# Reading a nanobody interface swap by swap

Target, a YchJ-like middle NTF2-like domain-containing protein from Gammaproteobacteria: MLKEVYCPCTQERLYHNCCQPYHNYTKRPNSAEQLMRSRYSAYALNLIDYIIKTWDPSTCPHFSTNKTHNTQWVKLIINRSWENKATHEAFVDFDAFYEQEGQMHRMHEISRFTKKDGGWLYLDGKVS
Starting binder, a nanobody (VHH) of 125 residues: QVQLVESGGGSVQAGGSLRLSCAASGKTSSIYWMGWFRQAPGKEREGVAALTSSGSVTYYADSVKGRFTVSLDNAKNTVYLQMNSLKPEDTALYYCAASDHRGFIGLFTGAFRYWGQGTQVTVSA

The predicted pose of the binder on its target:
């Protein structure tokens, strides 16, 4: 039996019932918040193709290689999310926590998303 | 167009320290992330550290935890990498890199658009 694992975005639900259907492209996120959670999980699991495919091409950095060393993401807190229907944009305000040398560090971002062709895409954000 | 120039590389005995510098010039107002990467002989280029151009967020690869510190001098458009407690496995060509993407990008080499030519760091046992 393969070992079941918890999804990085909640640490409470199993991956196969949480973000795996998005990472396998069997489901599409229905909201910017769902997309943001799935991208967080993709960063935690080093799923670079998913990160690139969910990034709006107009803002996506020019990728030449997919090799990386992981940051150990340990917790995600979504503070709020909202949509501006006039611009077809949505925003997610979150804190992501990573561990280095037994100490927890926080990254805060307000991410911006756009909806195109019935799907959500990441645009950019403000990191603090 | 952004140009990055590294300096400060050299040879040092294990346990020693070096400070790398990277001066940015050109259209630097567009830069949101600056970072350091390295490539050892026979290995792929790997991320070392990065920070926002404001200095508000810094993060590091696990391999350098507690030993390296990245910092920024906004007045000089210069990023530094202070490397302490150096080990032979830190021997590599070190590259400065920058990205104009606003938002988190991790330490993916592909997320950084601008690159320096590299400065060699050699750590002898």
């Amino acid at each position: 039996m393969l070992k079941e694992v918890y999804c990085p975005c909640t640490q409470e639900r199993l991956y196969h019932n949480c973000c795996q259907p998005y990472h396998n492209y069997t489901k599409r996120p229905n909201s910017a918040e769902q997309l943001m959670r799935s991208r967080y999980s993709a960063y935690a699991l080093n799923l670079i193709d998913y990160i690139i495919k969910t990034w709006d091409p107009s803002t996506c950095p020019h990728f030449s290689t997919n090799k990386t060393h992981n940051t150990q993401w340990v917790k995600l807190i979504i503070n709020r999310s909202w949509e501006n229907k006039a611009t077809h944009e949505a925003f997610v305000d979150f804190d992501a926590f990573y561990e280095q040398e037994g100490q927890m560090h926080r990254m805060h971002e307000i991410s911006r998303f756009t909806k195109k062709d019935g799907g959500w895409l990441y645009l950019d954000g403000k990191v603090s | 167009q952004v140009q990055l120039v590294e300096s400060g590389g050299g040879s040092v005995q294990a346990g020693g320290s070096l400070r790398l510098s990277c001066a940015a010039s050109g259209k630097t107002s567009s830069i949101y992330w600056m970072g350091w990467f390295r490539q050892a002989p026979g290995k792929e280029r790997e991320g070392v550290a990065a920070l926002t151009s404001s200095g508000s967020v810094t993060y590091y690869a696990d391999s350098v935890k507690g030993r390296f510190t990245v910092s920024l001098d906004n007045a000089k458009n210069t990023v530094y990498l202070q490397m302490n407690s150096l080990k032979p496995e830190d021997t590599a060509l070190y590259y400065c890199a920058a990205s104009d993407h606003r938002g988190f990008i991790g330490l993916f080499t592909g997320a950084f658009r601008y690159w320096g030519q590299g400065t060699q760091v050699t750590v002898s046992a």

Both chains are numbered sequentially from the first residue shown, so the nanobody numbers do not follow an antibody scheme. Every structure and every binding outcome here is a computational prediction, not a laboratory measurement.

## The site

The starting binder sits against a mostly strand-built face of the target. Y98, Q100, M107, E109, G125 and V127 lie in target strands, Y43 comes from a helix, and P61, F63, W73 and E101 sit in loops. The surface is rich in aromatic and nonpolar side chains, with exposed strand backbone between them.

The binder's CDR3 does much of the work. Its F104 packs against the target's Y43, W73 and M107, while its own backbone hydrogen-bonds to E109. Nearby, binder F108 packs on Y43, I48 and F63, and binder G103 pairs backbone to backbone with G125. From CDR2, V57 packs on M107 and the backbone of T58 bonds to Y98. From CDR1, Y32 and W33 both meet V127.

Each step below tries one swap, or two together, on the parent, meaning the best design so far. Try answering each question before reading on.

## Step 1: R102G

Should R102G, in CDR3 of the starting binder, be considered a gain-of-binding variant?

Prediction: No, it loses binding, and by a large margin. The parent is unchanged. In the parent, R102 only grazes the target's G125. Glycine removes that long, positively charged side chain, and the model finds no placement for the variant that can be trusted, so there are no new contacts to compare. Such a light touch does not explain so large a loss.

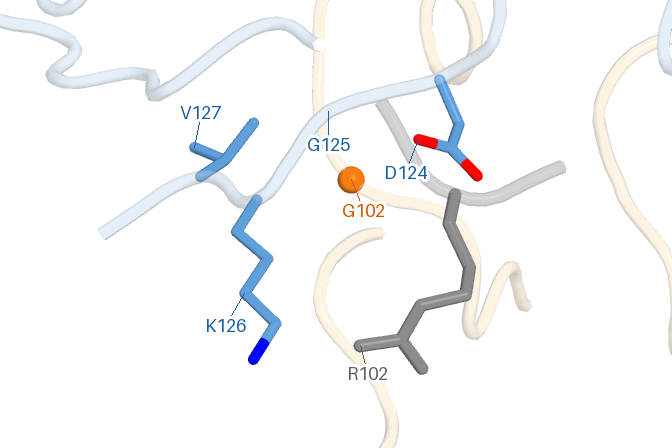
R102G in close-up, with the old side chain gray, the new one orange and target residues D124, G125, K126 and V127 blue. The close-ups each come from a single predicted structure, whose polar contacts are dashed; some don't hold up in repeat predictions, and the text doesn't count them.

## Step 2: Y59F

Is the Y59F variant, changed in CDR2, predicted to be the better binder here?

Prediction: Yes, predicted far better, and F59 is carried forward into the parent. Y59 makes only glancing contact with the target's T71 and Y98. F59 packs firmly on T71, W73, Y98 and M107, although binder W33 loses its contact with V127. The swap removes one hydroxyl and keeps the aromatic ring, so a likely reason is that the less polar ring suits this largely nonpolar patch better.

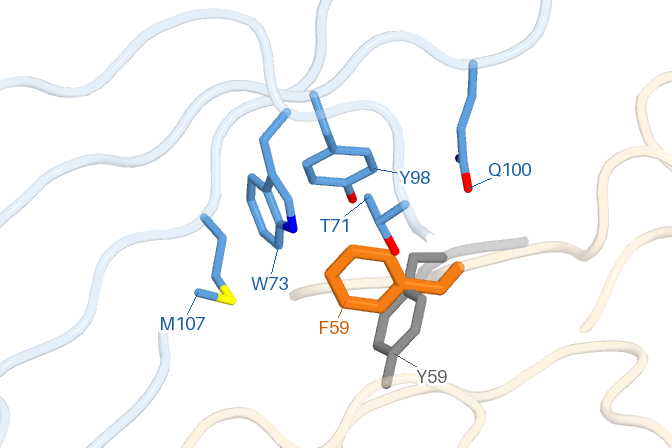
Y59F beside target residues T71, W73, Y98, Q100 and M107.

## Step 3: T52M

Identify the impact of T52M, in CDR2, on the binding strength of this binder.

Prediction: Binding strength decreases, and the parent stays as it was. T52 packs on the target's V127, and M52 does the same, so the longer nonpolar side chain finds no new partner of its own. Its neighbors shift instead. Binder W33 regains V127 and H101 picks up W55 and D124, but Y32 loses both its packing on V127 and its hydrogen bond to that residue's backbone, and F59 lets go of M107. With gains and losses so mixed, the contacts do not settle why the variant falls behind.

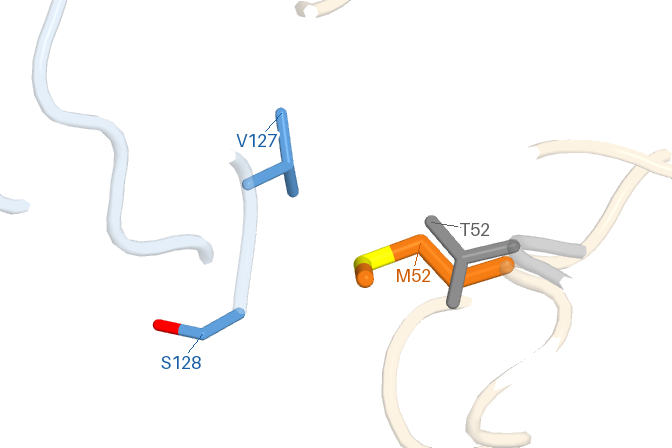
T52M beside target residues V127 and S128.

## Step 4: F104I

Should F104I, in CDR3, be considered a gain-of-binding variant?

Prediction: No, it loses binding, and the drop is large. The parent is kept. F104 packs on the target's Y43, W73 and M107, and its backbone bonds to E109. For I104 the model offers no dependable placement, so its contacts cannot be listed. Isoleucine is nonpolar too, but it is smaller and has no ring. The loss probably reflects a need for an aromatic side chain among Y43, W73 and M107.

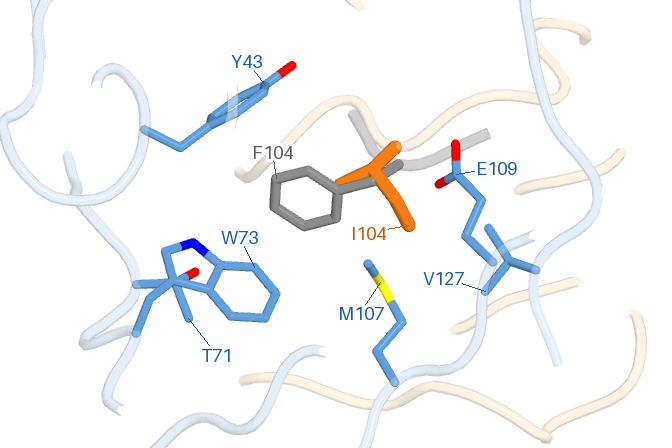
F104I, with the variant laid onto the earlier design's pose, beside target residues Y43, T71, W73, M107, E109 and V127.

## Step 5: V57N

Is the V57N variant, changed in CDR2, predicted to be the better binder here?

Prediction: Yes, predicted better, and N57 joins F59 in the parent. V57 packs on the target's M107 and V127. N57 keeps M107, gives up V127, and gains hydrogen bonds to Y98 and to the backbone of R106. Elsewhere, binder R102 now pairs backbone to backbone with V127, while Y32 loses its contacts with V127 and F59 loses M107. A plausible reason for the gain is that asparagine's polar side chain can form hydrogen bonds that valine's cannot.

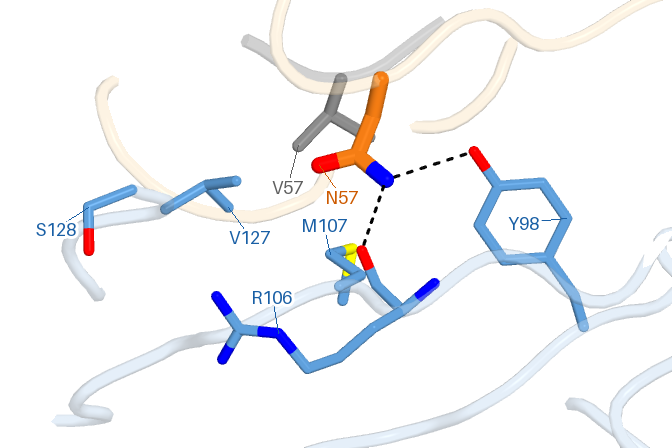
V57N beside target residues Y98, R106, M107, V127 and S128.

## Step 6: T58S

Identify the impact of T58S, in CDR2, on the binding strength of this binder.

Prediction: Binding strength is essentially unaffected, and the parent keeps T58. Threonine and serine at this position show the same contacts: backbone hydrogen bonds to the target's Y98 and Q100. Since the backbone makes those bonds, trimming the side chain by one methyl group probably matters little.

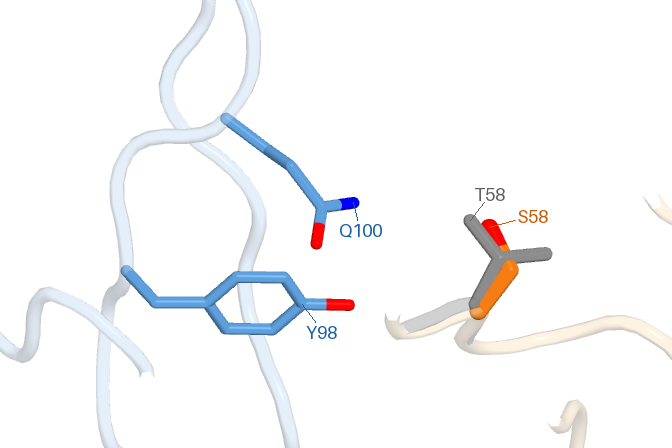
T58S beside target residues Y98 and Q100.

## Step 7: S56F with R102P

Should S56F in CDR2 together with R102P in CDR3 be considered a gain-of-binding variant?

Prediction: No, the pair loses binding, and the parent stands. S56 lightly touches the target's V127 and S128, whereas F56, though much larger, manages only a light touch on Y98. P102 keeps the backbone bond with V127 and adds packing on G125. Around them, binder F108 gains W55, T58 trades its backbone bond to Q100 for one from its side chain, and Y60 loses its backbone bond to Q100. The two swaps came together, so the loss cannot be pinned on either one.

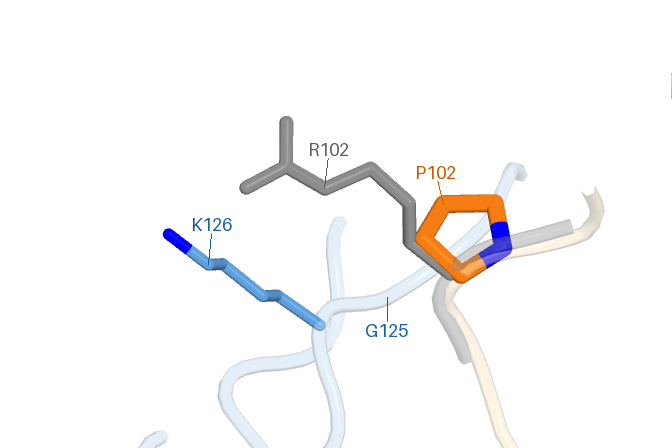
R102P beside target residues G125 and K126.

## Step 8: F59I

Is the F59I variant, changed in CDR2, predicted to be the better binder here?

Prediction: No, predicted worse, so F59 stays in the parent. F59 packs on the target's T71, W73 and Y98. I59 is left with faint touches on T71 and Q100. Isoleucine is greasy enough for the patch but has no aromatic ring, which may be why it fails to hold W73 and Y98.

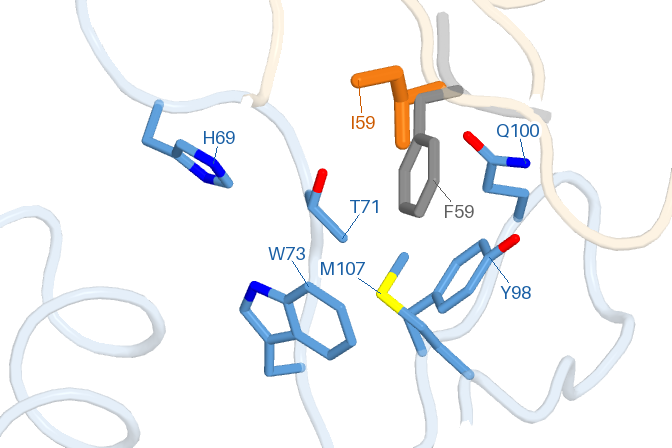
F59I beside target residues H69, T71, W73, Y98, Q100 and M107.

## Step 9: R102Y with G103Y

Identify the impact of R102Y and G103Y, neighbors in CDR3, on the binding strength of this binder.

Prediction: Binding strength decreases sharply, and the parent is unchanged. In the parent, these two residues pair through their backbones with the target's V127 and G125. With two tyrosines in their place, the model gives no reliable placement for either. Two bulky side chains may be too much for this stretch, but this step alone cannot say which one does the harm.

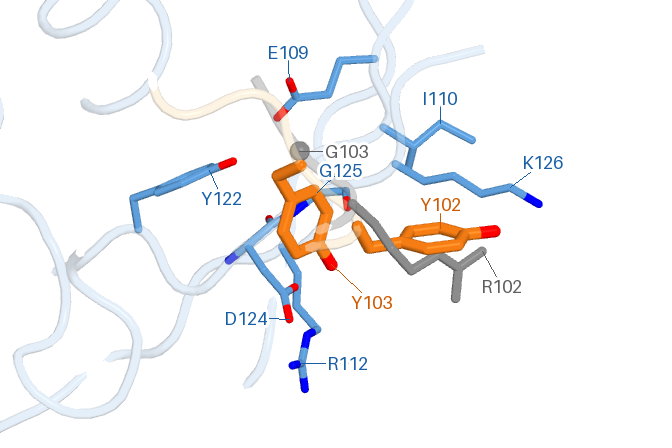
R102Y and G103Y, with the variant laid onto the earlier design's pose, beside target residues E109, I110, R112, Y122, D124, G125 and K126.

## Step 10: T58Q

Should T58Q, in CDR2, be considered a gain-of-binding variant?

Prediction: No, binding is about neutral, and T58 remains in the parent. Q58 keeps the same backbone hydrogen bonds to the target's Y98 and Q100, and its longer polar side chain adds no contact. As with serine here, the likely reading is that the backbone does the work and the side chain is largely a bystander.

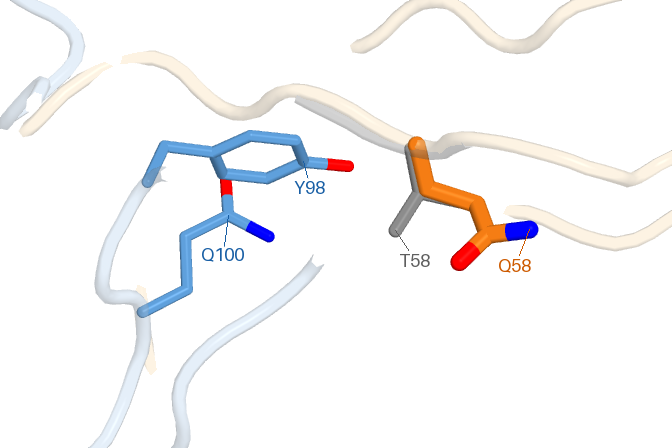
T58Q beside target residues Y98 and Q100.

## Step 11: R102W

Is the R102W variant, changed in CDR3, predicted to be the better binder here?

Prediction: No, predicted far worse, and R102 stays in the parent. On contacts alone this is a surprise: W102 keeps the backbone bond with the target's V127 and also packs on K126. The swap trades a positive charge for a large aromatic ring, but nothing in the contacts explains so heavy a cost. An added contact is not always an added benefit.

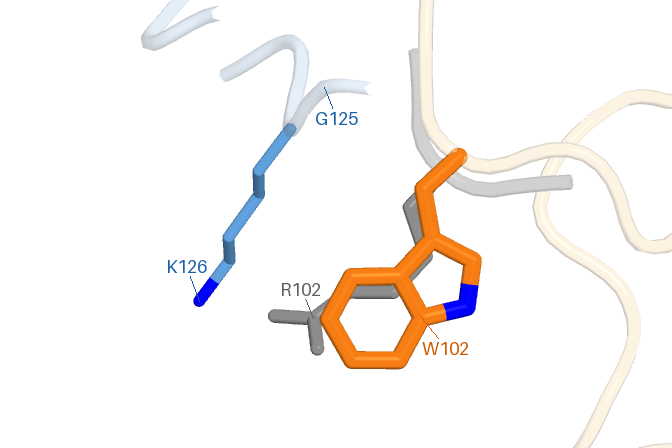
R102W beside target residues G125 and K126.

## Step 12: G103T

Identify the impact of G103T, in CDR3, on the binding strength of this binder.

Prediction: Binding strength decreases by a large margin, and the parent keeps G103. Glycine pairs backbone to backbone with the target's G125. With threonine, the model reaches no trustworthy placement. Threonine is modest in size, so the likely inference is that there is little room for any side chain where the two backbones meet.

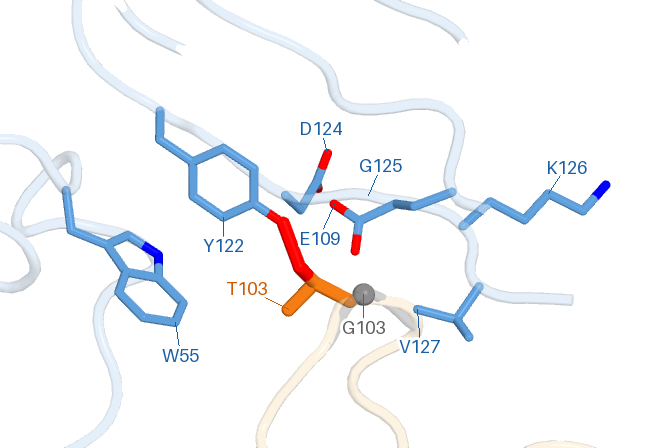
G103T beside target residues W55, E109, Y122, D124, G125, K126 and V127.

## Step 13: Y32G with F108N

Should Y32G in CDR1 together with F108N in CDR3 be considered a gain-of-binding variant?

Prediction: Yes, the pair gains binding, and both swaps enter the parent. Position 32 has no lasting contact with the target before or after. At 108, phenylalanine packs on the target's Y43, I48 and F63. N108 keeps only F63 but adds a hydrogen bond to the backbone of H62. That bond may help offset the lost packing, yet the swaps were not tested separately, so neither can claim the gain.

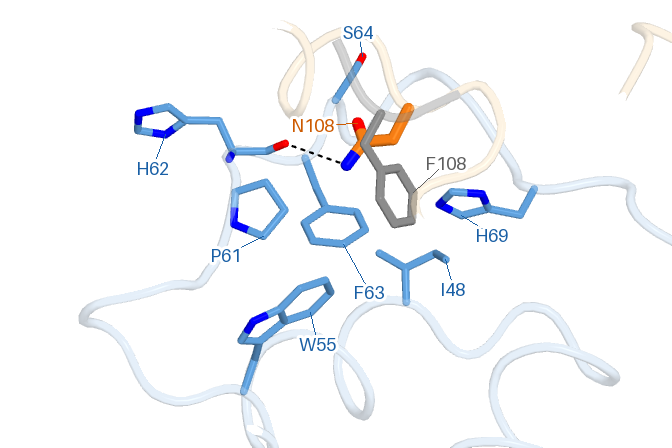
F108N beside target residues I48, W55, P61, H62, F63, S64 and H69.

## Step 14: G110I

Is the G110I variant, changed in CDR3, predicted to be the better binder here?

Prediction: No, predicted worse, and G110 stays in the parent. G110 merely brushes the target's P61 and H62. I110 packs on H62 and S64, but binder N108 loses its hydrogen bond to the backbone of H62. The bulkier side chain probably gains its packing at its neighbor's expense.

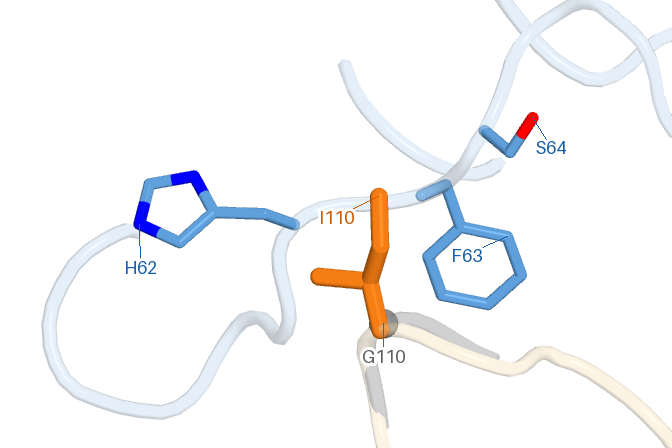
G110I beside target residues H62, F63 and S64.

## Step 15: F59W

Identify the impact of F59W, in CDR2, on the binding strength of this binder.

Prediction: Binding strength decreases, and the parent keeps F59. W59 holds on to the target's Y98 and gains M107, but gives up T71 and W73. Binder S56 gains S128 and L107 gains H69, while Y60 stops packing on Q100. Tryptophan is aromatic but larger than phenylalanine, so size may be the problem.

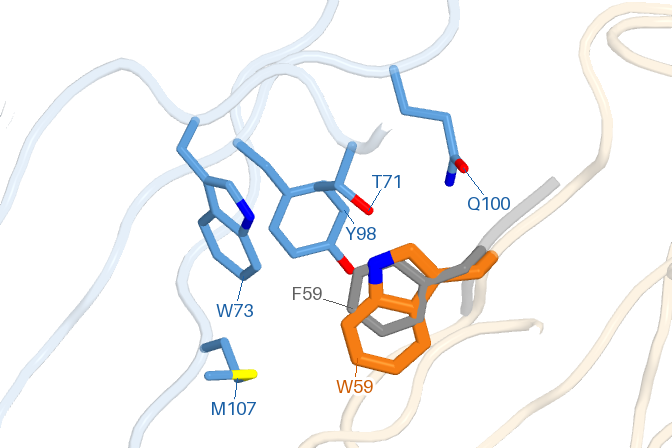
F59W beside target residues T71, W73, Y98, Q100 and M107.

## The design that remains

The best design is the parent left by step 13. It carries Y59F, V57N, Y32G and F108N, and is predicted to bind far better than the starting binder.

Final binder: QVQLVESGGGSVQAGGSLRLSCAASGKTSSIGWMGWFRQAPGKEREGVAALTSSGSNTFYADSVKGRFTVSLDNAKNTVYLQMNSLKPEDTALYYCAASDHRGFIGLNTGAFRYWGQGTQVTVSA

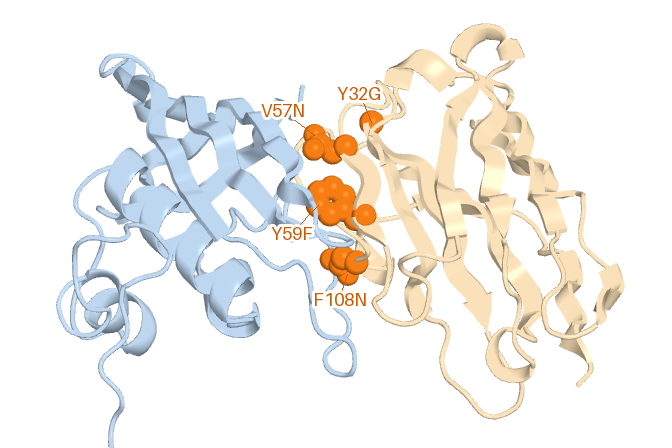
The whole final complex, with the target pale blue, the binder pale orange and the side chains that differ from the start shown as orange spheres.

## What this target wants from a binder

The predictions favor an aromatic side chain at two binder positions. F104 belongs among the target's Y43, W73 and M107, and isoleucine there is costly. Position 59, facing T71, W73 and Y98, favors phenylalanine over tyrosine, isoleucine and tryptophan, so ring, polarity and size all seem to count.

Position 57 favors a polar side chain that can hydrogen-bond, as asparagine does with Y98 and the backbone of R106. Asparagine at 108 also looks useful through the backbone of H62, though it arrived with Y32G and its own share is unknown.

Where the binder's backbone meets the target's strands, the predictions favor leaving things alone. G103 should stay glycine beside G125. R102 is best kept: glycine and tryptophan each cost a great deal alone, and proline and tyrosine appeared only in losing pairs, for reasons the contacts leave open. Position 58 is forgiving, since serine and glutamine match threonine while the backbone holds Y98 and Q100.

Finally, avoid adding bulk just to win a contact. Isoleucine at 110 gains packing and methionine at 52 keeps it, yet both are predicted to weaken binding.